The target is 50S ribosomal protein L1.

Target sequence: MAMRKEVTGIKLDDAIVKAREGEKRKFSQTFDLIVNIRNIDLKKPENKFSKDIILPHGRGKDVSVCIISDTISGGVGKNEIEDFSKNKSAAKQFTKKHDFFVCEAPLMPLVGRILGRYLGPKGKMPRLLPPGKDPKSIVDETKQSVRINLRDSPTIQIAIGSEDMQDVQIKENTEKVLEEIKKSLPGKAQIKNAYIKTTMGKPVRIGVL

Starting antibody Fv, numbered sequentially along each chain: VH: EVQLVESGGGLVQPGGSLRLSCAASEFTLSDYKMSWVRQAPGKGLEWVSVIGGGDYTLYADSVKGRFTISRDSSKNTLYLQMNSLRAEDTAVYYCARKGVDFELVYWGQGTLVTVSS VL: DIQMTQPPSPLFASVGDRVTITCRASQSIDDFLAWYQQKPGKAPKLLIYKASNLQSGVPSRFSGSGSETEFTLTISSLQPDDFATYYCQQGDLFTSTFGQGTKVEIK

Modelled complex:
Amino acid sequence: MAMRKEVTGIKLDDAIVKAREGEKRKFSQTFDLIVNIRNIDLKKPENKFSKDIILPHGRGKDVSVCIISDTISGGVGKNEIEDFSKNKSAAKQFTKKHDFFVCEAPLMPLVGRILGRYLGPKGKMPRLLPPGKDPKSIVDETKQSVRINLRDSPTIQIAIGSEDMQDVQIKENTEKVLEEIKKSLPGKAQIKNAYIKTTMGKPVRIGVL
Amino acid sequence: EVQLVESGGGLVQPGGSLRLSCAASEFTLSDYKMSWVRQAPGKGLEWVSVIGGGDYTLYADSVKGRFTISRDSSKNTLYLQMNSLRAEDTAVYYCARKGVDFELVYWGQGTLVTVSS
Amino acid sequence: DIQMTQPPSPLFASVGDRVTITCRASQSIDDFLAWYQQKPGKAPKLLIYKASNLQSGVPSRFSGSGSETEFTLTISSLQPDDFATYYCQQGDLFTSTFGQGTKVEIK
Repeated sequence: MAMRKEVTGIKLDDAIVKAREGEKRKFSQTFDLIVNIRNIDLKKPENKFSKDIILPHGRGKDVSVCIISDTISGGVGKNEIEDFSKNKSAAKQFTKKHDFFVCEAPLMPLVGRILGRYLGPKGKMPRLLPPGKDPKSIVDETKQSVRINLRDSPTIQIAIGSEDMQDVQIKENTEKVLEEIKKSLPGKAQIKNAYIKTTMGKPVRIGVL
Repeated sequence: EVQLVESGGGLVQPGGSLRLSCAASEFTLSDYKMSWVRQAPGKGLEWVSVIGGGDYTLYADSVKGRFTISRDSSKNTLYLQMNSLRAEDTAVYYCARKGVDFELVYWGQGTLVTVSS
Repeated sequence: DIQMTQPPSPLFASVGDRVTITCRASQSIDDFLAWYQQKPGKAPKLLIYKASNLQSGVPSRFSGSGSETEFTLTISSLQPDDFATYYCQQGDLFTSTFGQGTKVEIK
């Protein structure tokens, strides 16, 4: 068997340890997963996709979740959403400000019409808020989510944790994301390689066979 | 290659029911927004329904309360249950995959539904 | 609701003509507009997405332009294969709305 090949990945356990190496910072850094895809033509819109994944251990940092509701205290209601039709700049800023949106069913058509042009292209699909259920559970679940986007580049980059998390938690999050990417790749597209790094650290190649 | 194949069309009396199926291949149907679009003989295209993330569903006013869109992830199949059918529901029914810029990229060949006594 | 208006059908043209088909939205849809070609007995085929982007496999004689409320599909030199009905479509996150269609017929 050939010994040499272009940069062989190492076991994920070892890659996480190696990715922590480097200069100590005053702040906790993010762990990022970088996944490169082969055999895909992203000039074809049919090969683009977006998917939200709930991480087993969460992402280790704050995530902004907006509740769109007329019935939930503090929710962004129908009137606020309608006002965005009059101000495209405010609508764009609002959809950028929040990472995820949870919306009650009666407001989904309005959100789709008024905000969809900003949400859709960024893969920010609103999640349905089930009627009669405590919104806390879906908000908490949503706060542990990351978004896979495959759009203009055959590279997916995802925040999968922080330096404050245990190595096993980062590993399980990474494995979940890699599994979900494999399931969702269209046609003959495949993972070419993957890397893990901290925000300021050097990338470490992972064996993804 | 990506394919969508509709089935289940046919002749039905007013007030009757039919269930249409759309089998998808080469992609995971539940990862995308899927739509039904119909075309009455000699007429234009009319959007009927969509199913999207979290299985959120939405319907055209002309079919709301009578039609139900659904999907079965284990069979990678989209469904349209049509109840209380009327003569104006006579059309070729297409399933289509909705893209990120709201375009309908992939279409099936369609299945004809005729509502007549 | 947003209405999509296309000119009356049919539009008569000869092979080699430059053909322009217009589509008007009742309110701004930015550039979220698609164009489809449909031949009798066939499903619609996507030509243009997001107003001006040519779908893979579509001949370069097709082009799209416009934004907000007025959009144009142009066929620079009509070929025999291009006699068909053309639909514009706007969409939002969930819904789709089609124009009435413009049939291009031989002169």

All structures and outcomes here are computed by a structure prediction model rather than measured, so real binding may differ.

## Heavy-chain D31K and F102L

The first variant combines heavy-chain D31K and F102L, and it is predicted to bind much more weakly than the starting design, our baseline. D31, in CDR-H1, forms a salt bridge with target K51 and a hydrogen bond with target S184. F102, in CDR-H3, lies against a helical stretch of the target at G116, R117 and G120.

Lysine would bring a positive charge up to target K51, and leucine would give up the flat ring that suits a glycine-rich surface. Either could be costly, but the variant cannot be placed reliably on the target, and the two effects cannot be separated.

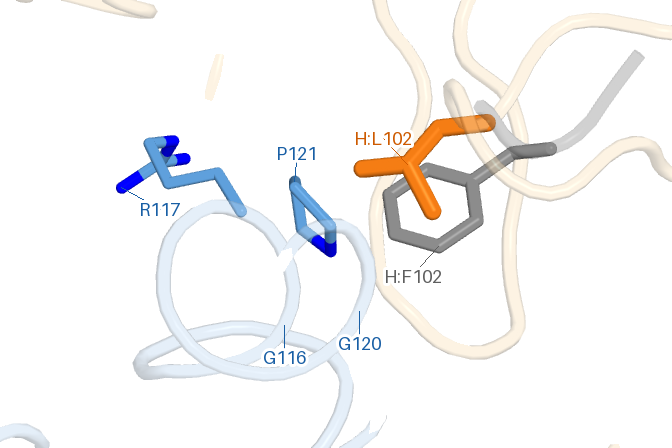
Heavy-chain F102L near target G116, R117, G120 and P121, with the old side chain in gray, the new one in orange and target residues in blue. In every panel, a dashed line is a polar contact in that particular model; some don't hold up in repeat predictions, and the text doesn't count them.

## Heavy-chain D31E and light-chain L93F

Pairing heavy-chain D31E with light-chain L93F is predicted to be strongly deleterious. Glutamate keeps the charge that complements target K51, though it carries it one carbon farther out. L93, in CDR-L3, makes a backbone-to-backbone hydrogen bond with target G112 and fits its side chain among target G112, M125 and P126.

A rigid phenyl ring may be too bulky there, or the longer acid may miss its partners. With no dependable model of the complex, both remain guesses.

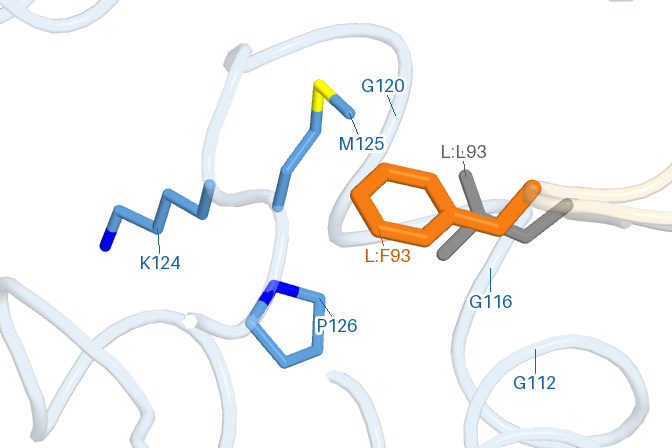
Light-chain L93F beside target G112, G116, G120, K124, M125 and P126.

## Light-chain F32P

With light-chain F32P alone, the antibody is predicted to bind far more weakly. The F32 ring, in CDR-L1, rests against target R117 and P121, and both arginine and proline are good partners for an aromatic face. Proline at this position removes that face and also constrains the loop's backbone. The variant's binding mode is uncertain, so the loss could reflect missing contact, a distorted loop or both.

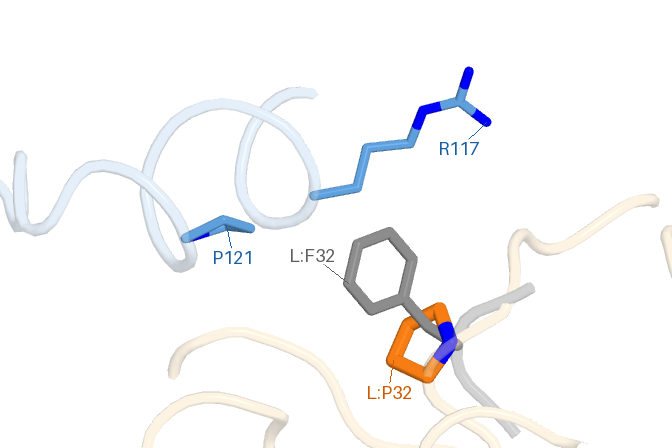
Light-chain F32P with target R117 and P121.

## Heavy-chain D31Q and L58I

Heavy-chain D31Q and L58I together are predicted to be highly deleterious. Glutamine can still form hydrogen bonds, but it cannot make the salt bridge with target K51. L58, in CDR-H2, contacts target P109, and isoleucine offers the same volume with its branch closer to the backbone.

Again no trustworthy complex emerges. Every variant that replaces heavy-chain D31 has fared badly, which suggests that aspartate matters, but each also carries a second mutation.

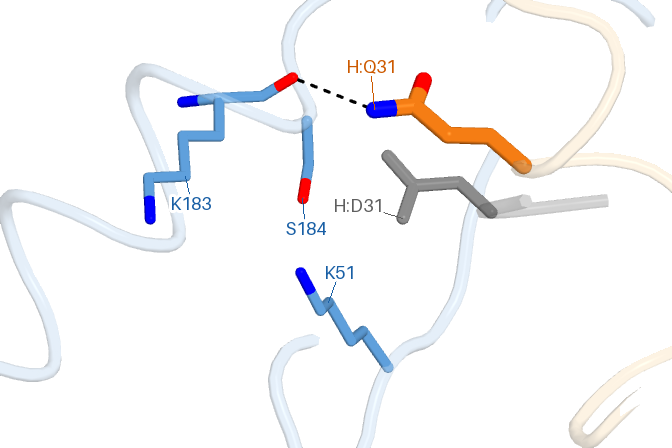
Heavy-chain D31Q near target K51, K183 and S184.

## Light-chain I29H

The single mutation light-chain I29H gives a variant predicted to bind much more weakly, with no well-defined position on the target. I29 only grazes target R117, so its contacts do not explain a loss this large. This CDR-L1 residue usually points inward and anchors the loop. A polar ring here might displace its light-chain neighbors D30 and F32, which both engage target R117.

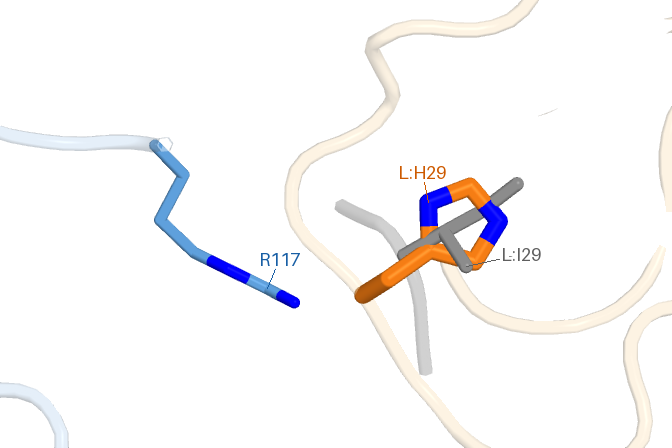
Light-chain I29H, laid onto the baseline's pose, with target R117.

## Light-chain D92Y

Light-chain D92Y is predicted to be strongly deleterious on its own. D92, in CDR-L3, sits against target G112 and R113. It makes no salt bridge in the model, but a small acid is a natural match for this arginine-rich helix. Tyrosine removes the charge and adds considerable bulk, and either may be the problem; the variant's docking is too uncertain to tell.

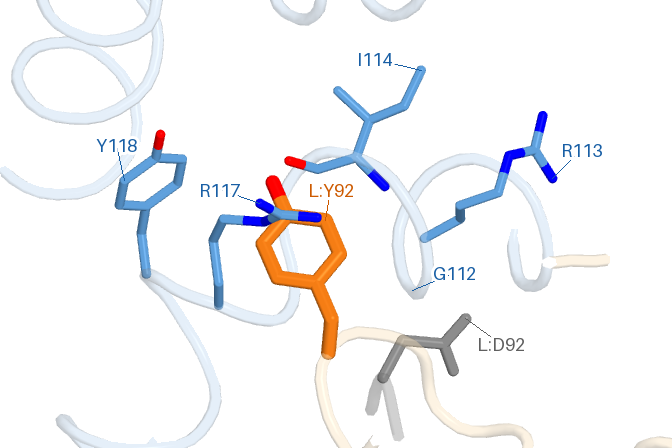
Light-chain D92Y, superposed on the baseline's pose, with target G112, R113, I114, R117 and Y118.

## Heavy-chain G52A

Adding a methyl group with heavy-chain G52A yields a variant predicted to bind more tightly. In CDR-H2, glycine and alanine alike merely brush target M125. Elsewhere, heavy-chain D31 settles more closely against target K51, while heavy-chain K33 loses its contact with target M125.

These shifts do not clearly account for the gain. Alanine allows fewer backbone conformations than glycine, so it may steady the loop. G52A is carried into the baseline.

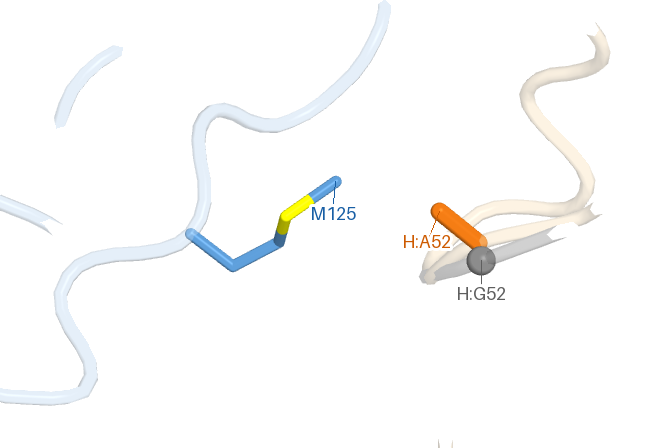
Heavy-chain G52A next to target M125.

## Heavy-chain F102Y and light-chain D30E

The variant with heavy-chain F102Y and light-chain D30E is predicted to bind more weakly than the updated baseline. Y102 stays against target G116 and G120 and gains hydrogen bonds to their backbone, but no longer touches target R117. In CDR-L1, D30 forms salt bridges with target K88 and R117, whereas E30 keeps only a packing contact with R117.

The lost ion pairs are a plausible cause, although the tyrosine may contribute. Keeping a charge does not guarantee keeping its geometry.

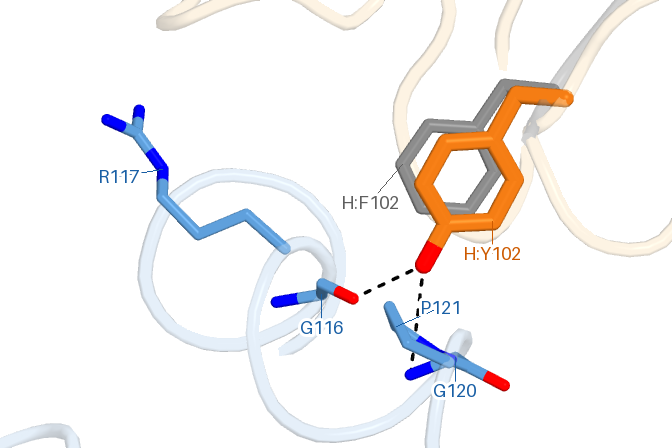
Heavy-chain F102Y against target G116, R117, G120 and P121.

## Heavy-chain G54D and light-chain Q55R

Introducing heavy-chain G54D along with light-chain Q55R is predicted to be beneficial. G54, in CDR-H2, hardly reaches target L128. The aspartate contacts that residue, hydrogen bonds to its backbone and forms a salt bridge with target R127. In CDR-L2, the hydrogen bond from Q55 to target E46 becomes a salt bridge from R55, which also lies along target P45.

Each mutation puts a charge opposite a complementary one, which probably outweighs the lost hydrogen bond between heavy-chain D31 and target S184. Their separate contributions are unknown, and both join the baseline.

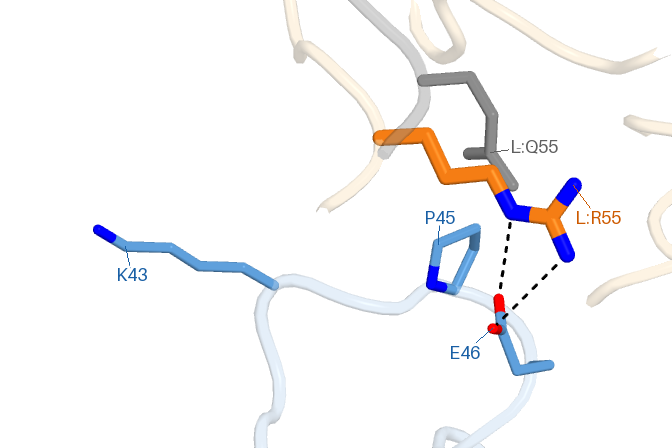
Light-chain Q55R with target K43, P45 and E46.

## Light-chain F94Q

Light-chain F94Q leaves the antibody predicted to bind far more weakly. F94, in CDR-L3, covers target M108, G112 and M125, a nonpolar patch where flexible methionines can mold around a ring. Glutamine is smaller and polar, and burying its amide would cost hydration with little in return. The variant finds no convincing position on the target, consistent with F94 acting as a hydrophobic anchor.

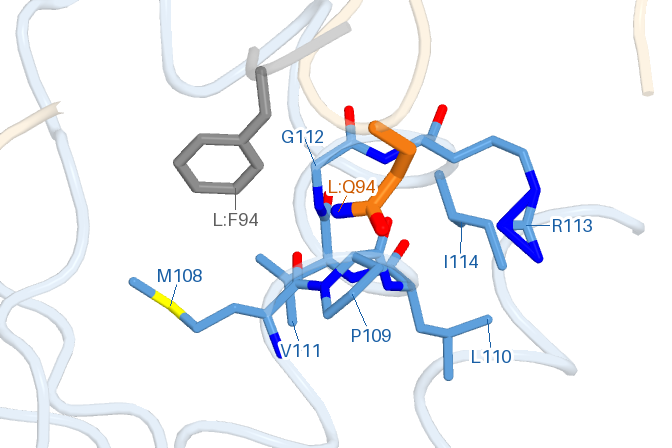
Light-chain F94Q, laid onto the baseline's pose, beside target residues M108 through I114.

## Heavy-chain D101W and light-chain S56K

Together, heavy-chain D101W and light-chain S56K are predicted to be deleterious. In CDR-H3, D101 forms a salt bridge with target R151, which tryptophan trades for contact with target P121. In CDR-L2, the hydrogen bond from S56 to target D41 becomes a salt bridge from K56, and contact with target K44 remains.

Heavy-chain T28 and D31 recover hydrogen bonds to the backbone of target K183 and to target S184, respectively. However, heavy-chain V100 leaves target K48, light-chain R55 leaves target P45, and light-chain Y49 loses its hydrogen bond to the backbone of target K43. The missing R151 pairing and this loosened grip may outweigh the gains, though neither mutation is tested alone.

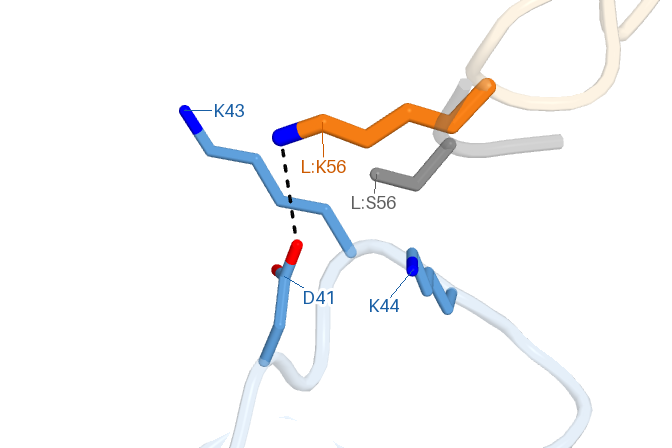
Light-chain S56K near target D41, K43 and K44.

## Heavy-chain E103L and L104F

With the adjacent heavy-chain mutations E103L and L104F in CDR-H3, the antibody is predicted to bind more tightly. E103 only skims target P45, whereas leucine nestles against it, a better match for the nonpolar proline ring. Neither L104 nor F104 makes lasting contact with the target, so any effect there is presumably indirect.

Heavy-chain V100 now reaches target P45 too, and light-chain S56 gains contact and a backbone-to-backbone hydrogen bond with target K43. In exchange, light-chain Y49 loses its hydrogen bond to that residue, and heavy-chain F102 slips off target G120. Better burial of P45 is a likely explanation, but the credit belongs to the pair, and both enter the baseline.

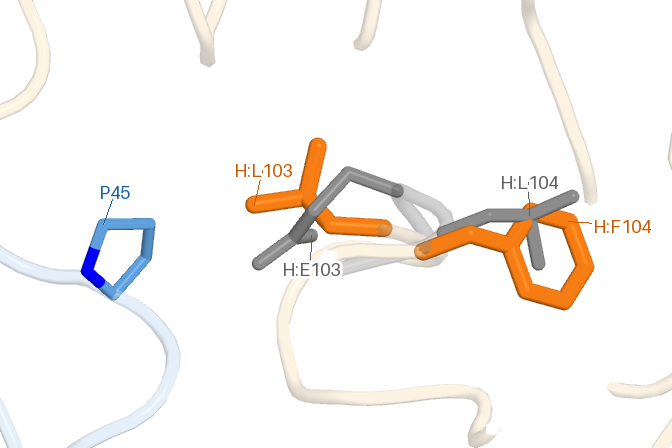
Heavy-chain E103L and L104F, shown with target P45.

## Light-chain L93I

Light-chain L93I is predicted to be roughly neutral. In the current baseline, L93 contacts target G112, G116, L119 and P126; isoleucine keeps these and adds target M125. Meanwhile, heavy-chain K33 and light-chain F94 lose contact with M125, and heavy-chain V100 picks up target F49. Contacts seem to be redistributed without net gain, suggesting that either aliphatic shape fits. The baseline keeps leucine.

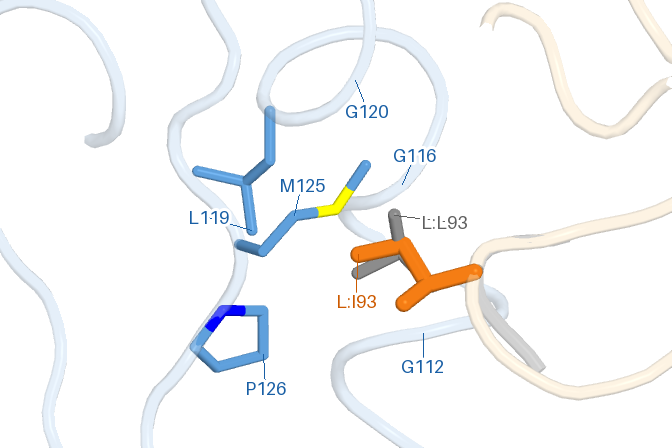
Light-chain L93I among target G112, G116, L119, G120, M125 and P126.

## Heavy-chain Y32F and light-chain S28H

Combining heavy-chain Y32F with light-chain S28H is predicted to leave binding about the same. Y32, in CDR-H1, by now has only a glancing contact with target F49, and phenylalanine has no persistent one. In CDR-L1, residue 28 hydrogen bonds to target R117 through its backbone, so histidine preserves the interaction. The salt bridge between light-chain framework residue E68 and target K88 disappears without an evident net penalty. Neither mutation is kept.

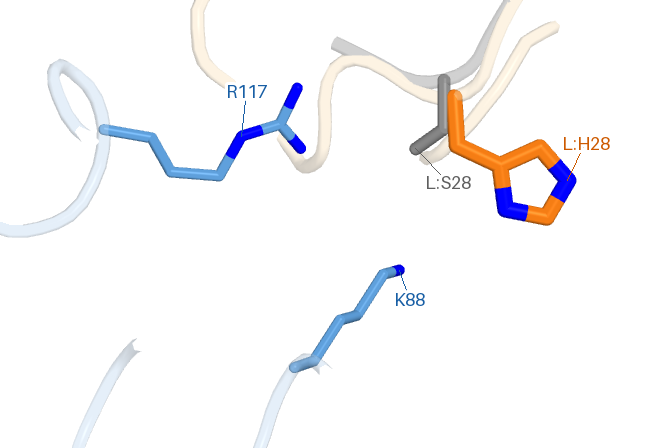
Light-chain S28H with target K88 and R117.

## What the target wants

The best design carries heavy-chain G52A, G54D, E103L and L104F with light-chain Q55R, and it is predicted to bind much more tightly than the starting antibody, with a confidently modelled interface.

Final sequence: VH: EVQLVESGGGLVQPGGSLRLSCAASEFTLSDYKMSWVRQAPGKGLEWVSVIAGDDYTLYADSVKGRFTISRDSSKNTLYLQMNSLRAEDTAVYYCARKGVDFLFVYWGQGTLVTVSS VL: DIQMTQPPSPLFASVGDRVTITCRASQSIDDFLAWYQQKPGKAPKLLIYKASNLRSGVPSRFSGSGSETEFTLTISSLQPDDFATYYCQQGDLFTSTFGQGTKVEIK

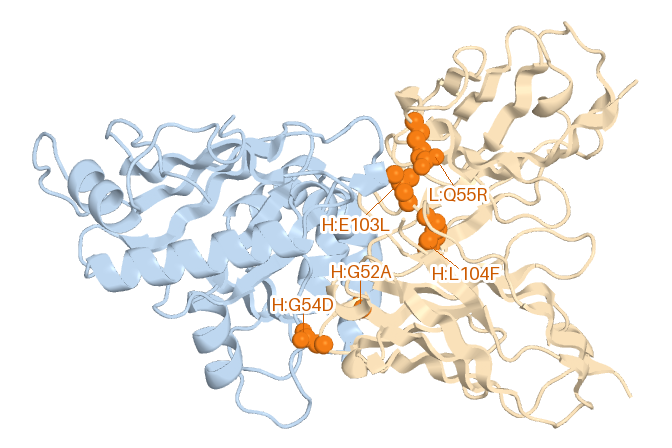
The final complex, with the target in pale blue, the antibody in pale orange and side chains that differ from the start as orange spheres.

The predictions favor nonpolar side chains over the target's exposed glycines, prolines and methionines. That means aromatic rings at light-chain 94, against target M108, G112 and M125, and at light-chain 32, against target R117 and P121. Leucine or isoleucine suits light-chain 93. On evidence from paired mutations, phenylalanine is favored at heavy-chain 102, against target G116, and leucine at heavy-chain 103, against target P45.

Around these contacts, the predictions favor short acids facing a largely basic surface: heavy-chain D31 at target K51, heavy-chain D101 at target R151, heavy-chain D54 near target R127 and L128, light-chain D30 at target K88 and R117, and light-chain D92 beside target R113. Acidic target E46 is instead matched by arginine at light-chain 55. Most of these charge preferences also rest on paired mutations.

Light-chain I29 and heavy-chain A52 are favored despite minimal contact, perhaps because they support their loops. The predictions argue against removing the light-chain rings, putting histidine at light-chain 29 or placing a bulky aromatic at light-chain 92, and more tentatively against lengthening the aspartates to glutamate.